# Fitting an antibody to a helix and strand on a DUF3343 protein

How can antibody loops cover a surface that is both greasy and charged? The target, a bacterial DUF3343 domain-containing protein, presents a helix mixing isoleucines with lysines, a short loop and a largely hydrophobic strand. A binder has to bury the nonpolar side chains without leaving the polar groups around them short of partners.

Target sequence: MESNVLYLFKNTRAVILAQKSIIKLNLKCLIIPVPRTISSECGMCIETKKSNEELIDKTLDELGIYYHKK

Starting antibody Fv: VH: QVQLVQSGAEVKETGESLNISCKVSGNISIYDWISWVRQMPGNGLEWMGRINPNDGDTNYRPSFQGHVTISADKSTSTAYLQWRSLKASDTAMYYCARGDPLFLPGSPFVIGLDIWGQGTMVTVSS VL: EIVMTQSPLTLPVTPGAPASISCRSSQSLLDSFGLNFLDWYLQKPGQSPQLLIYLASIRESGVPDRFSGSGSGTDFTLKISRVEAEDVGVYYCMQSLNGPDFGQGTRLEIK

All structures are predictions, and each effect on binding is judged from a computer model of the interface, not from experiment. H: and L: mark the antibody's heavy and light chains, and residues without a prefix belong to the target. Numbering is sequential along each chain.

At the start, CDR-H1 lies against I23, N26 and L27, while CDR-H3 spans the helix and the strand around I31. The light chain meets I16, K20, P33 and M44. Each design is compared with the working design, the best so far.

## 1. H:F103S and H:P105M

With H:F103S and H:P105M together in CDR-H3, predicted binding is far weaker, and both edits are dropped. H:F103 originally rests against Q19, I23 and L30, with backbone hydrogen bonds to Q19 and I31. H:P105 only grazes the strand. The edited antibody cannot be placed reliably, so its contacts are unknown. Losing the large hydrophobic ring is a plausible cause, but the edits are not separated.

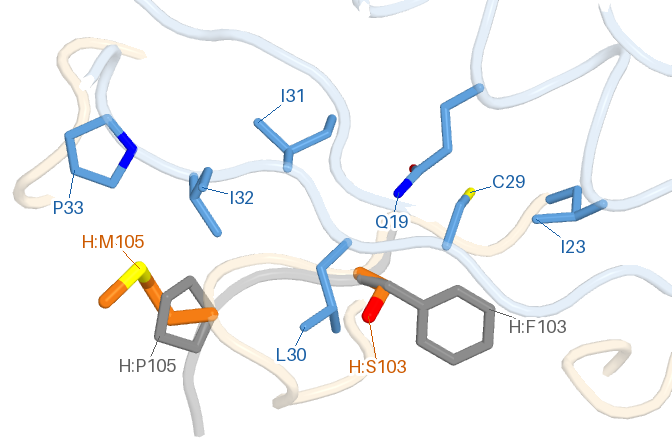
H:F103S and H:P105M near Q19, I23, L30 and I31, with old side chains in gray, new ones in orange and target residues in blue. In every panel, a dashed line is a polar contact in that particular model; the discussion ignores those that don't recur across predictions.

## 2. H:D100E

The CDR-H3 edit H:D100E ranks higher and enters the working design. Aspartate forms salt bridges with both K20 and K24 on the helix, whereas glutamate pairs only with K20. Its extra methylene may let the carboxylate meet that lysine at a better distance or angle, though the contacts alone do not explain the gain.

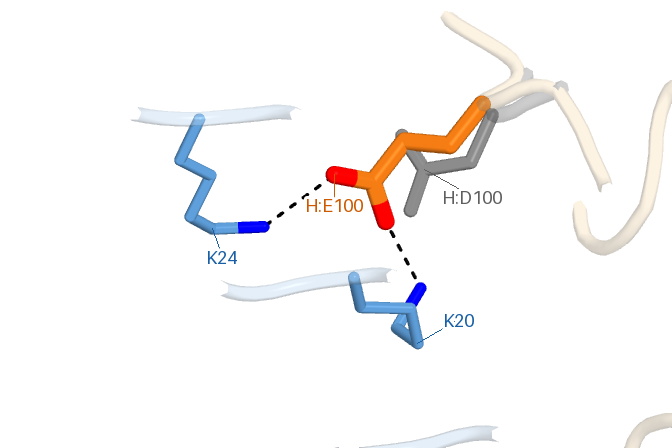
H:D100E beside K20 and K24.

## 3. H:P105R

Predicted affinity rises with H:P105R, which is also carried forward. Where proline skims the strand, arginine lies against L30 and I32, makes a backbone-to-backbone hydrogen bond with I31 and forms a salt bridge with E47. L:F33 gains contact with I31 too.

Proline has no amide hydrogen to donate, so replacing it may let CDR-H3 pair more fully with the strand. This design cannot distinguish that effect from the new charge.

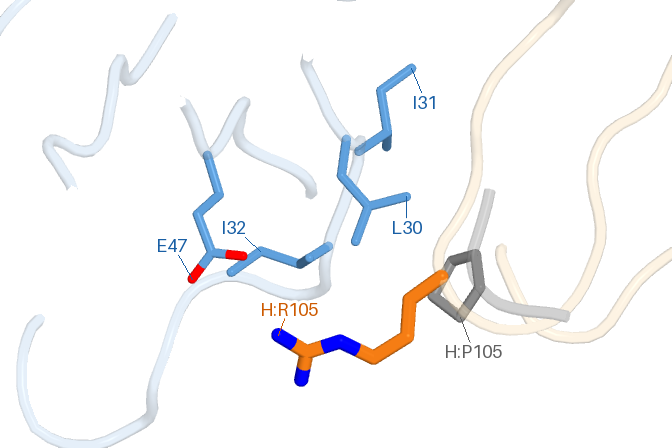
H:P105R with L30, I31, I32 and E47.

## 4. H:L104F

H:L104F, in CDR-H3, is predicted to be harmful, so leucine stays. Both side chains contact I31, but with phenylalanine present, neighboring H:R105 loses its contact with L30. The rigid ring finds no new partner and may disturb how the loop sits along the strand.

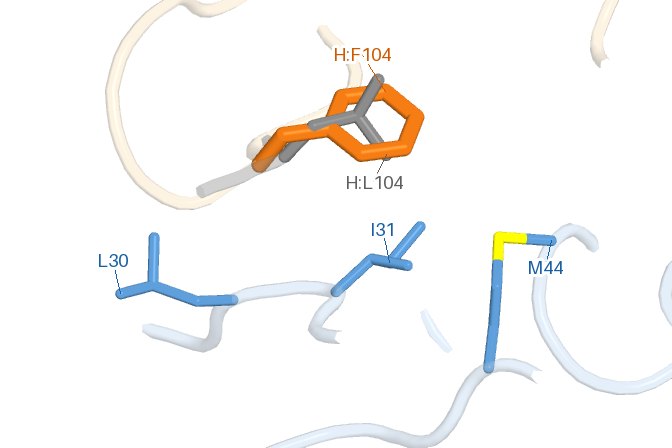
H:L104F near L30, I31 and M44.

## 5. H:Y31H

Predicted affinity falls sharply with the CDR-H1 edit H:Y31H, and it is set aside. Tyrosine covers I23 on the helix and N26 and L27 in the following loop. Histidine retains only I23. Its smaller, more polar ring probably cannot cover the same surface.

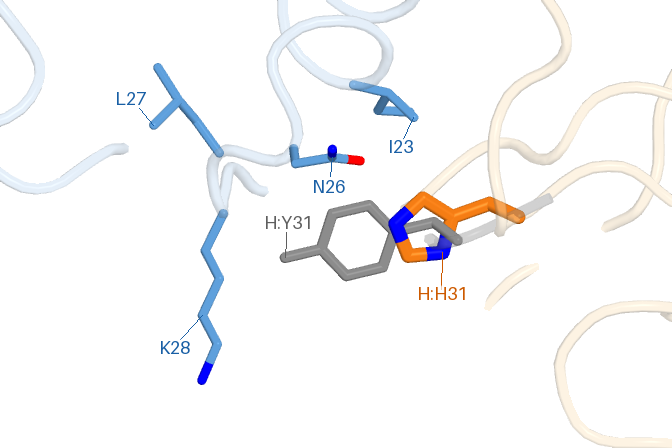
H:Y31H with I23, N26, L27 and K28.

## 6. H:P101E and L:Y54F

The design carrying H:P101E and L:Y54F ranks much lower, and neither edit is kept. Beforehand, H:P101 in CDR-H3 sits against I23, and the framework residue L:Y54 lies along K20. Afterward, the model finds no dependable binding arrangement.

Glutamate puts a charge at a hydrophobic contact and removes proline's restraint on the loop, while phenylalanine removes a hydroxyl near a lysine. Either change could contribute.

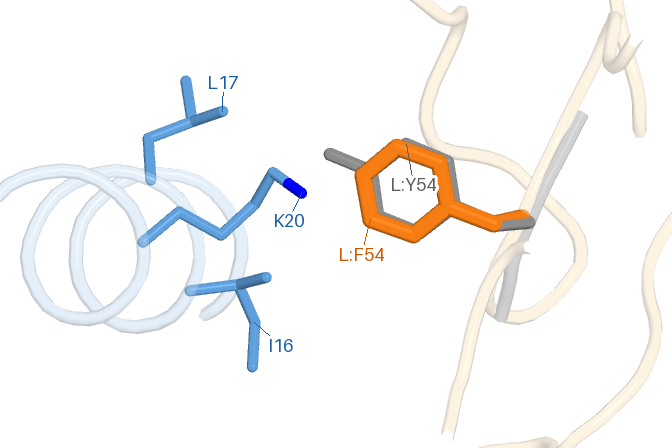
L:Y54F near I16, L17 and K20.

## 7. H:F103L

With H:F103L alone, predicted affinity decreases, so phenylalanine remains. Leucine preserves the backbone hydrogen bonds to Q19 and I31 and the contact with I23, and it also lies against Q19. Elsewhere, H:Y31 gains a hydrogen bond to the K28 backbone and H:R105 loses L30.

These changes give no clear explanation. A flat aromatic ring may simply fill the space between helix and strand better than a branched side chain.

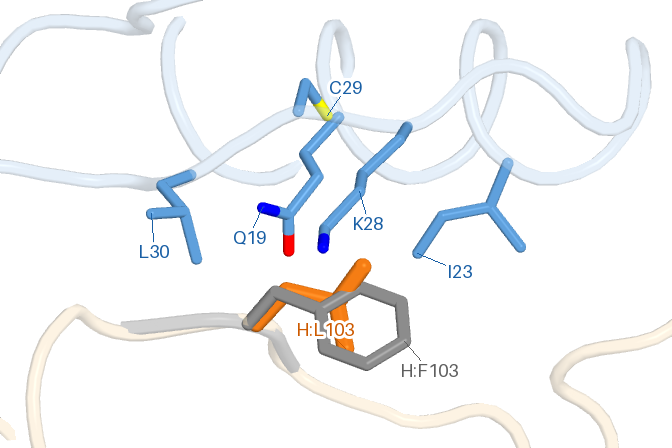
H:F103L among Q19, I23, K28, C29 and L30.

## 8. H:P108T and L:D31N

Together, H:P108T in CDR-H3 and L:D31N in CDR-L1 are predicted to be helpful, and both join the working design. Neither position contacts the target consistently before or after, and H:L102 actually loses its contact with I31, so the contacts do not account for the result. Threonine may loosen the loop, and asparagine removes a negative charge, but neither edit can be credited alone.

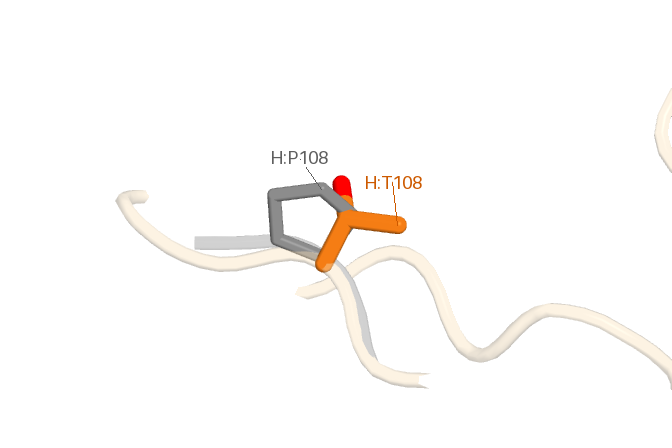
H:P108T, with no target residue close enough to draw.

## 9. H:Y31T and L:F33A

Combining H:Y31T with L:F33A makes predicted binding much weaker, and the pair is discarded. H:Y31 now spans I23, N26, L27 and K28, of which threonine keeps only I23. L:F33, in CDR-L1, covers I31, I32, P33 and M44, while alanine just brushes M44. H:S29 also loses its hold on I23 and N26.

New contacts from H:E100 to K20, H:L102 to I31 and L:R59 to R13 do not compensate. Removing aromatic cover on both sides of the site probably matters, though the share of each edit is unknown.

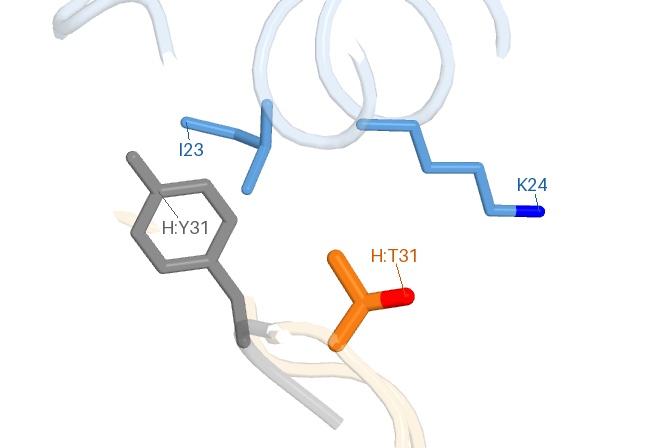
H:Y31T near I23 and K24, with the old binder superimposed on the new pose.

## 10. H:S29E

H:S29E, in CDR-H1, ranks lower and is not retained. Serine tucks against I23 and hydrogen bonds to its backbone and to N26. Glutamate makes only glancing contact with K24 and N26, forming no salt bridge. H:I30 loses its backbone hydrogen bond to N26, although L:L35 gains contact with I16. The end of the helix seems better suited to a short hydroxyl-bearing side chain than to a long acid.

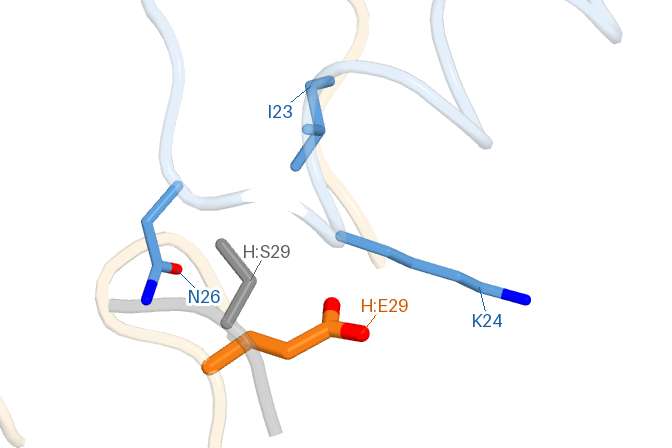
H:S29E near I23, K24 and N26.

## 11. H:I30L

The CDR-H1 edit H:I30L is predicted to be harmless but brings no clear gain, so isoleucine stays. Leucine, of the same size and similar hydrophobicity, keeps both the packing and the backbone hydrogen bond with N26. H:S29 loses its hydrogen bonds to I23 and N26 at no evident cost, suggesting that those bonds are not decisive by themselves.

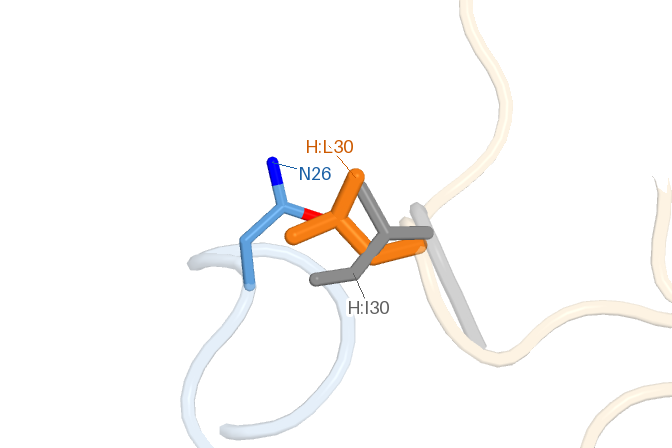
H:I30L beside N26.

## 12. H:F103Y

Predicted affinity drops steeply with H:F103Y, leaving the working design unchanged. Phenylalanine contacts Q19, I23 and K28 and makes backbone hydrogen bonds to Q19 and I31. Tyrosine has none of these and appears instead against K10 and Y66, on another part of the target. H:Y31 loses L27 as well.

The original site may have neither room nor a partner for the added hydroxyl. Together with the leucine result, this suggests a need for both the ring's shape and its nonpolar tip.

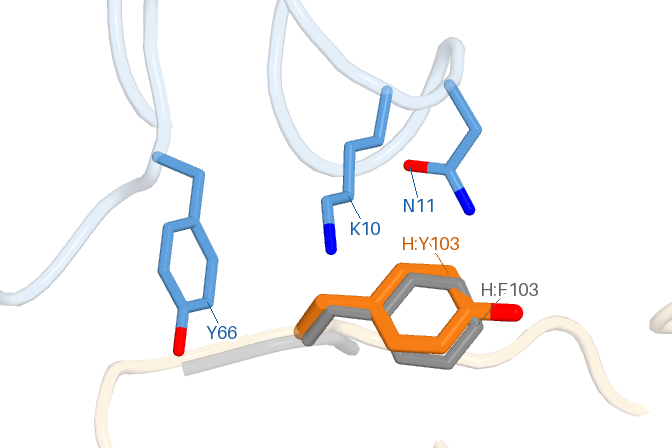
H:F103Y near K10, N11 and Y66, with the old binder superimposed on the new pose.

## 13. H:R105E

H:R105E ranks about the same as the working design, which keeps arginine. By this stage, arginine contacts I32 and hydrogen bonds to the I31 backbone, but no longer shows the E47 salt bridge. Glutamate preserves both interactions and adds L30, while L:L35 loses M44.

Since reversing the charge changes so little, the earlier gain over proline probably comes from backbone pairing and nonpolar contact, which both residues can supply.

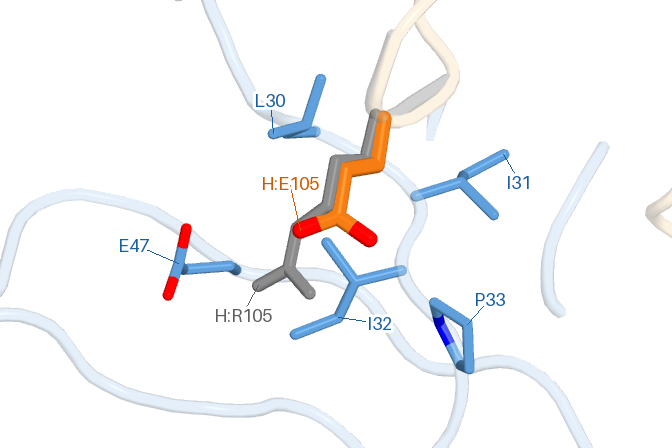
H:R105E with L30, I31, I32, P33 and E47.

## 14. L:L55N

Predicted binding is weaker with L:L55N in CDR-L2, and the edit is dropped. Both residues touch I16, and H:L102 regains contact with I31. The likely difference is chemical: leucine offers I16 a hydrocarbon surface, whereas asparagine offers an amide that is costly to shield from water.

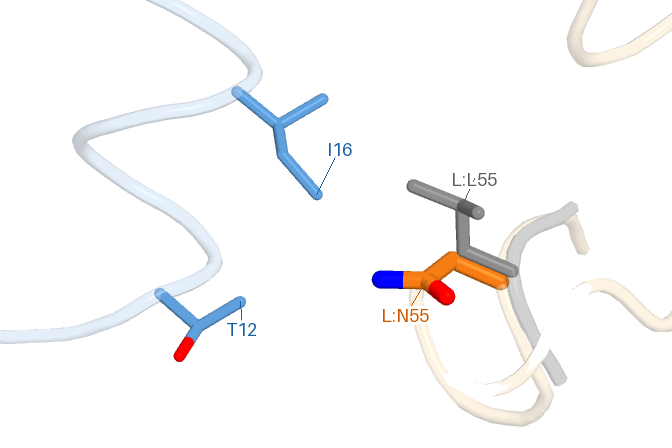
L:L55N near T12 and I16.

## 15. H:I30S

H:I30S is predicted to be very harmful and is not kept. Serine has no consistent target contact, losing both the packing and the backbone hydrogen bond with N26. H:S29 again loses its hydrogen bonds, but that also happens with the tolerated leucine. The contrast suggests that hydrophobic bulk at this position holds CDR-H1 in a shape that can meet N26.

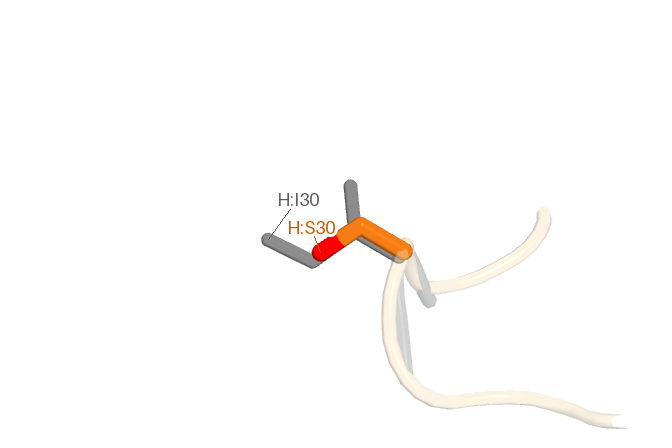
H:I30S, with the old binder superimposed on the new pose and no target residue close enough to draw.

## 16. H:Y31W

With H:Y31W, the design ranks far lower, and tyrosine stays. The antibody adopts a different pose, in which tryptophan has no lasting contact to replace those with I23, N26, L27 and K28. The indole may be too wide for this surface. Histidine also fares poorly, so the fit appears to need more than aromatic character.

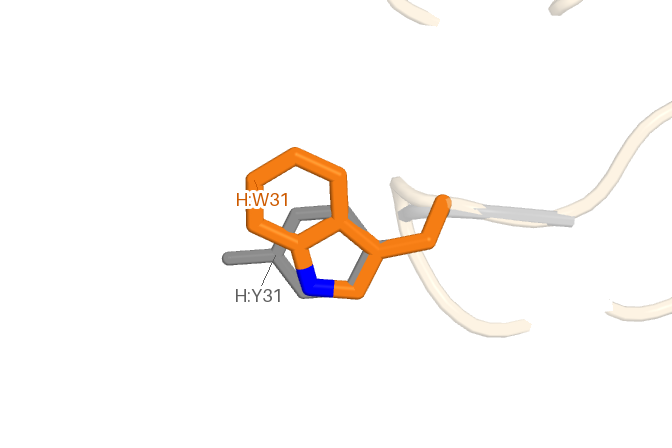
H:Y31W, with the old binder superimposed on the new pose and no target residue close enough to draw.

## The final design and what this target wants

The best design is design 8, carrying H:D100E, H:P105R, H:P108T and L:D31N. It ranks far higher than the start, and its interface is predicted with confidence.

Final sequence: VH: QVQLVQSGAEVKETGESLNISCKVSGNISIYDWISWVRQMPGNGLEWMGRINPNDGDTNYRPSFQGHVTISADKSTSTAYLQWRSLKASDTAMYYCARGEPLFLRGSTFVIGLDIWGQGTMVTVSS VL: EIVMTQSPLTLPVTPGAPASISCRSSQSLLNSFGLNFLDWYLQKPGQSPQLLIYLASIRESGVPDRFSGSGSGTDFTLKISRVEAEDVGVYYCMQSLNGPDFGQGTRLEIK

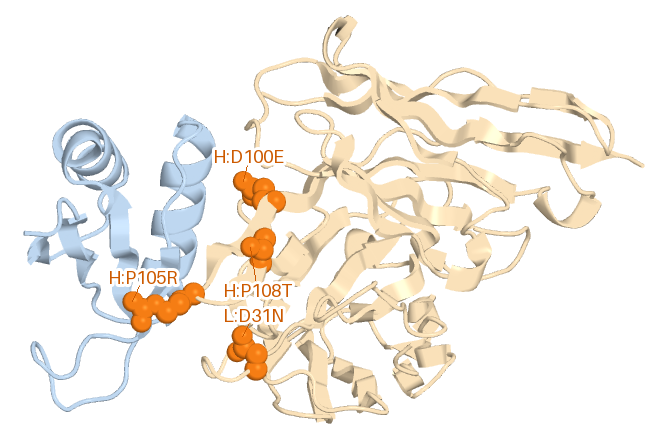
The final complex, with the target in pale blue, the binder in pale orange and side chains that differ from the start as orange spheres.

The predictions favor closely fitting aromatics around I23: phenylalanine at H:103 between helix and strand, and tyrosine at H:31 across the adjoining loop. Near N26, they favor a small serine at H:29 and isoleucine or leucine at H:30. For K20, they prefer glutamate to aspartate at H:100.

Along the strand, they favor leucine at H:104 and a residue at H:105 that can bond to the I31 backbone and contact I32, with either charge tolerated. I16 is best served by a hydrophobic partner such as L:L55. H:P101, L:F33 and L:Y54 are sensible to retain, although each is changed only alongside another edit. The helpful pair H:P108T and L:D31N remains unexplained.

The modelled results argue against resizing the aromatics at H:31 and H:103, enlarging H:104, placing a long acid at H:29, or putting polar side chains at H:30 and L:55.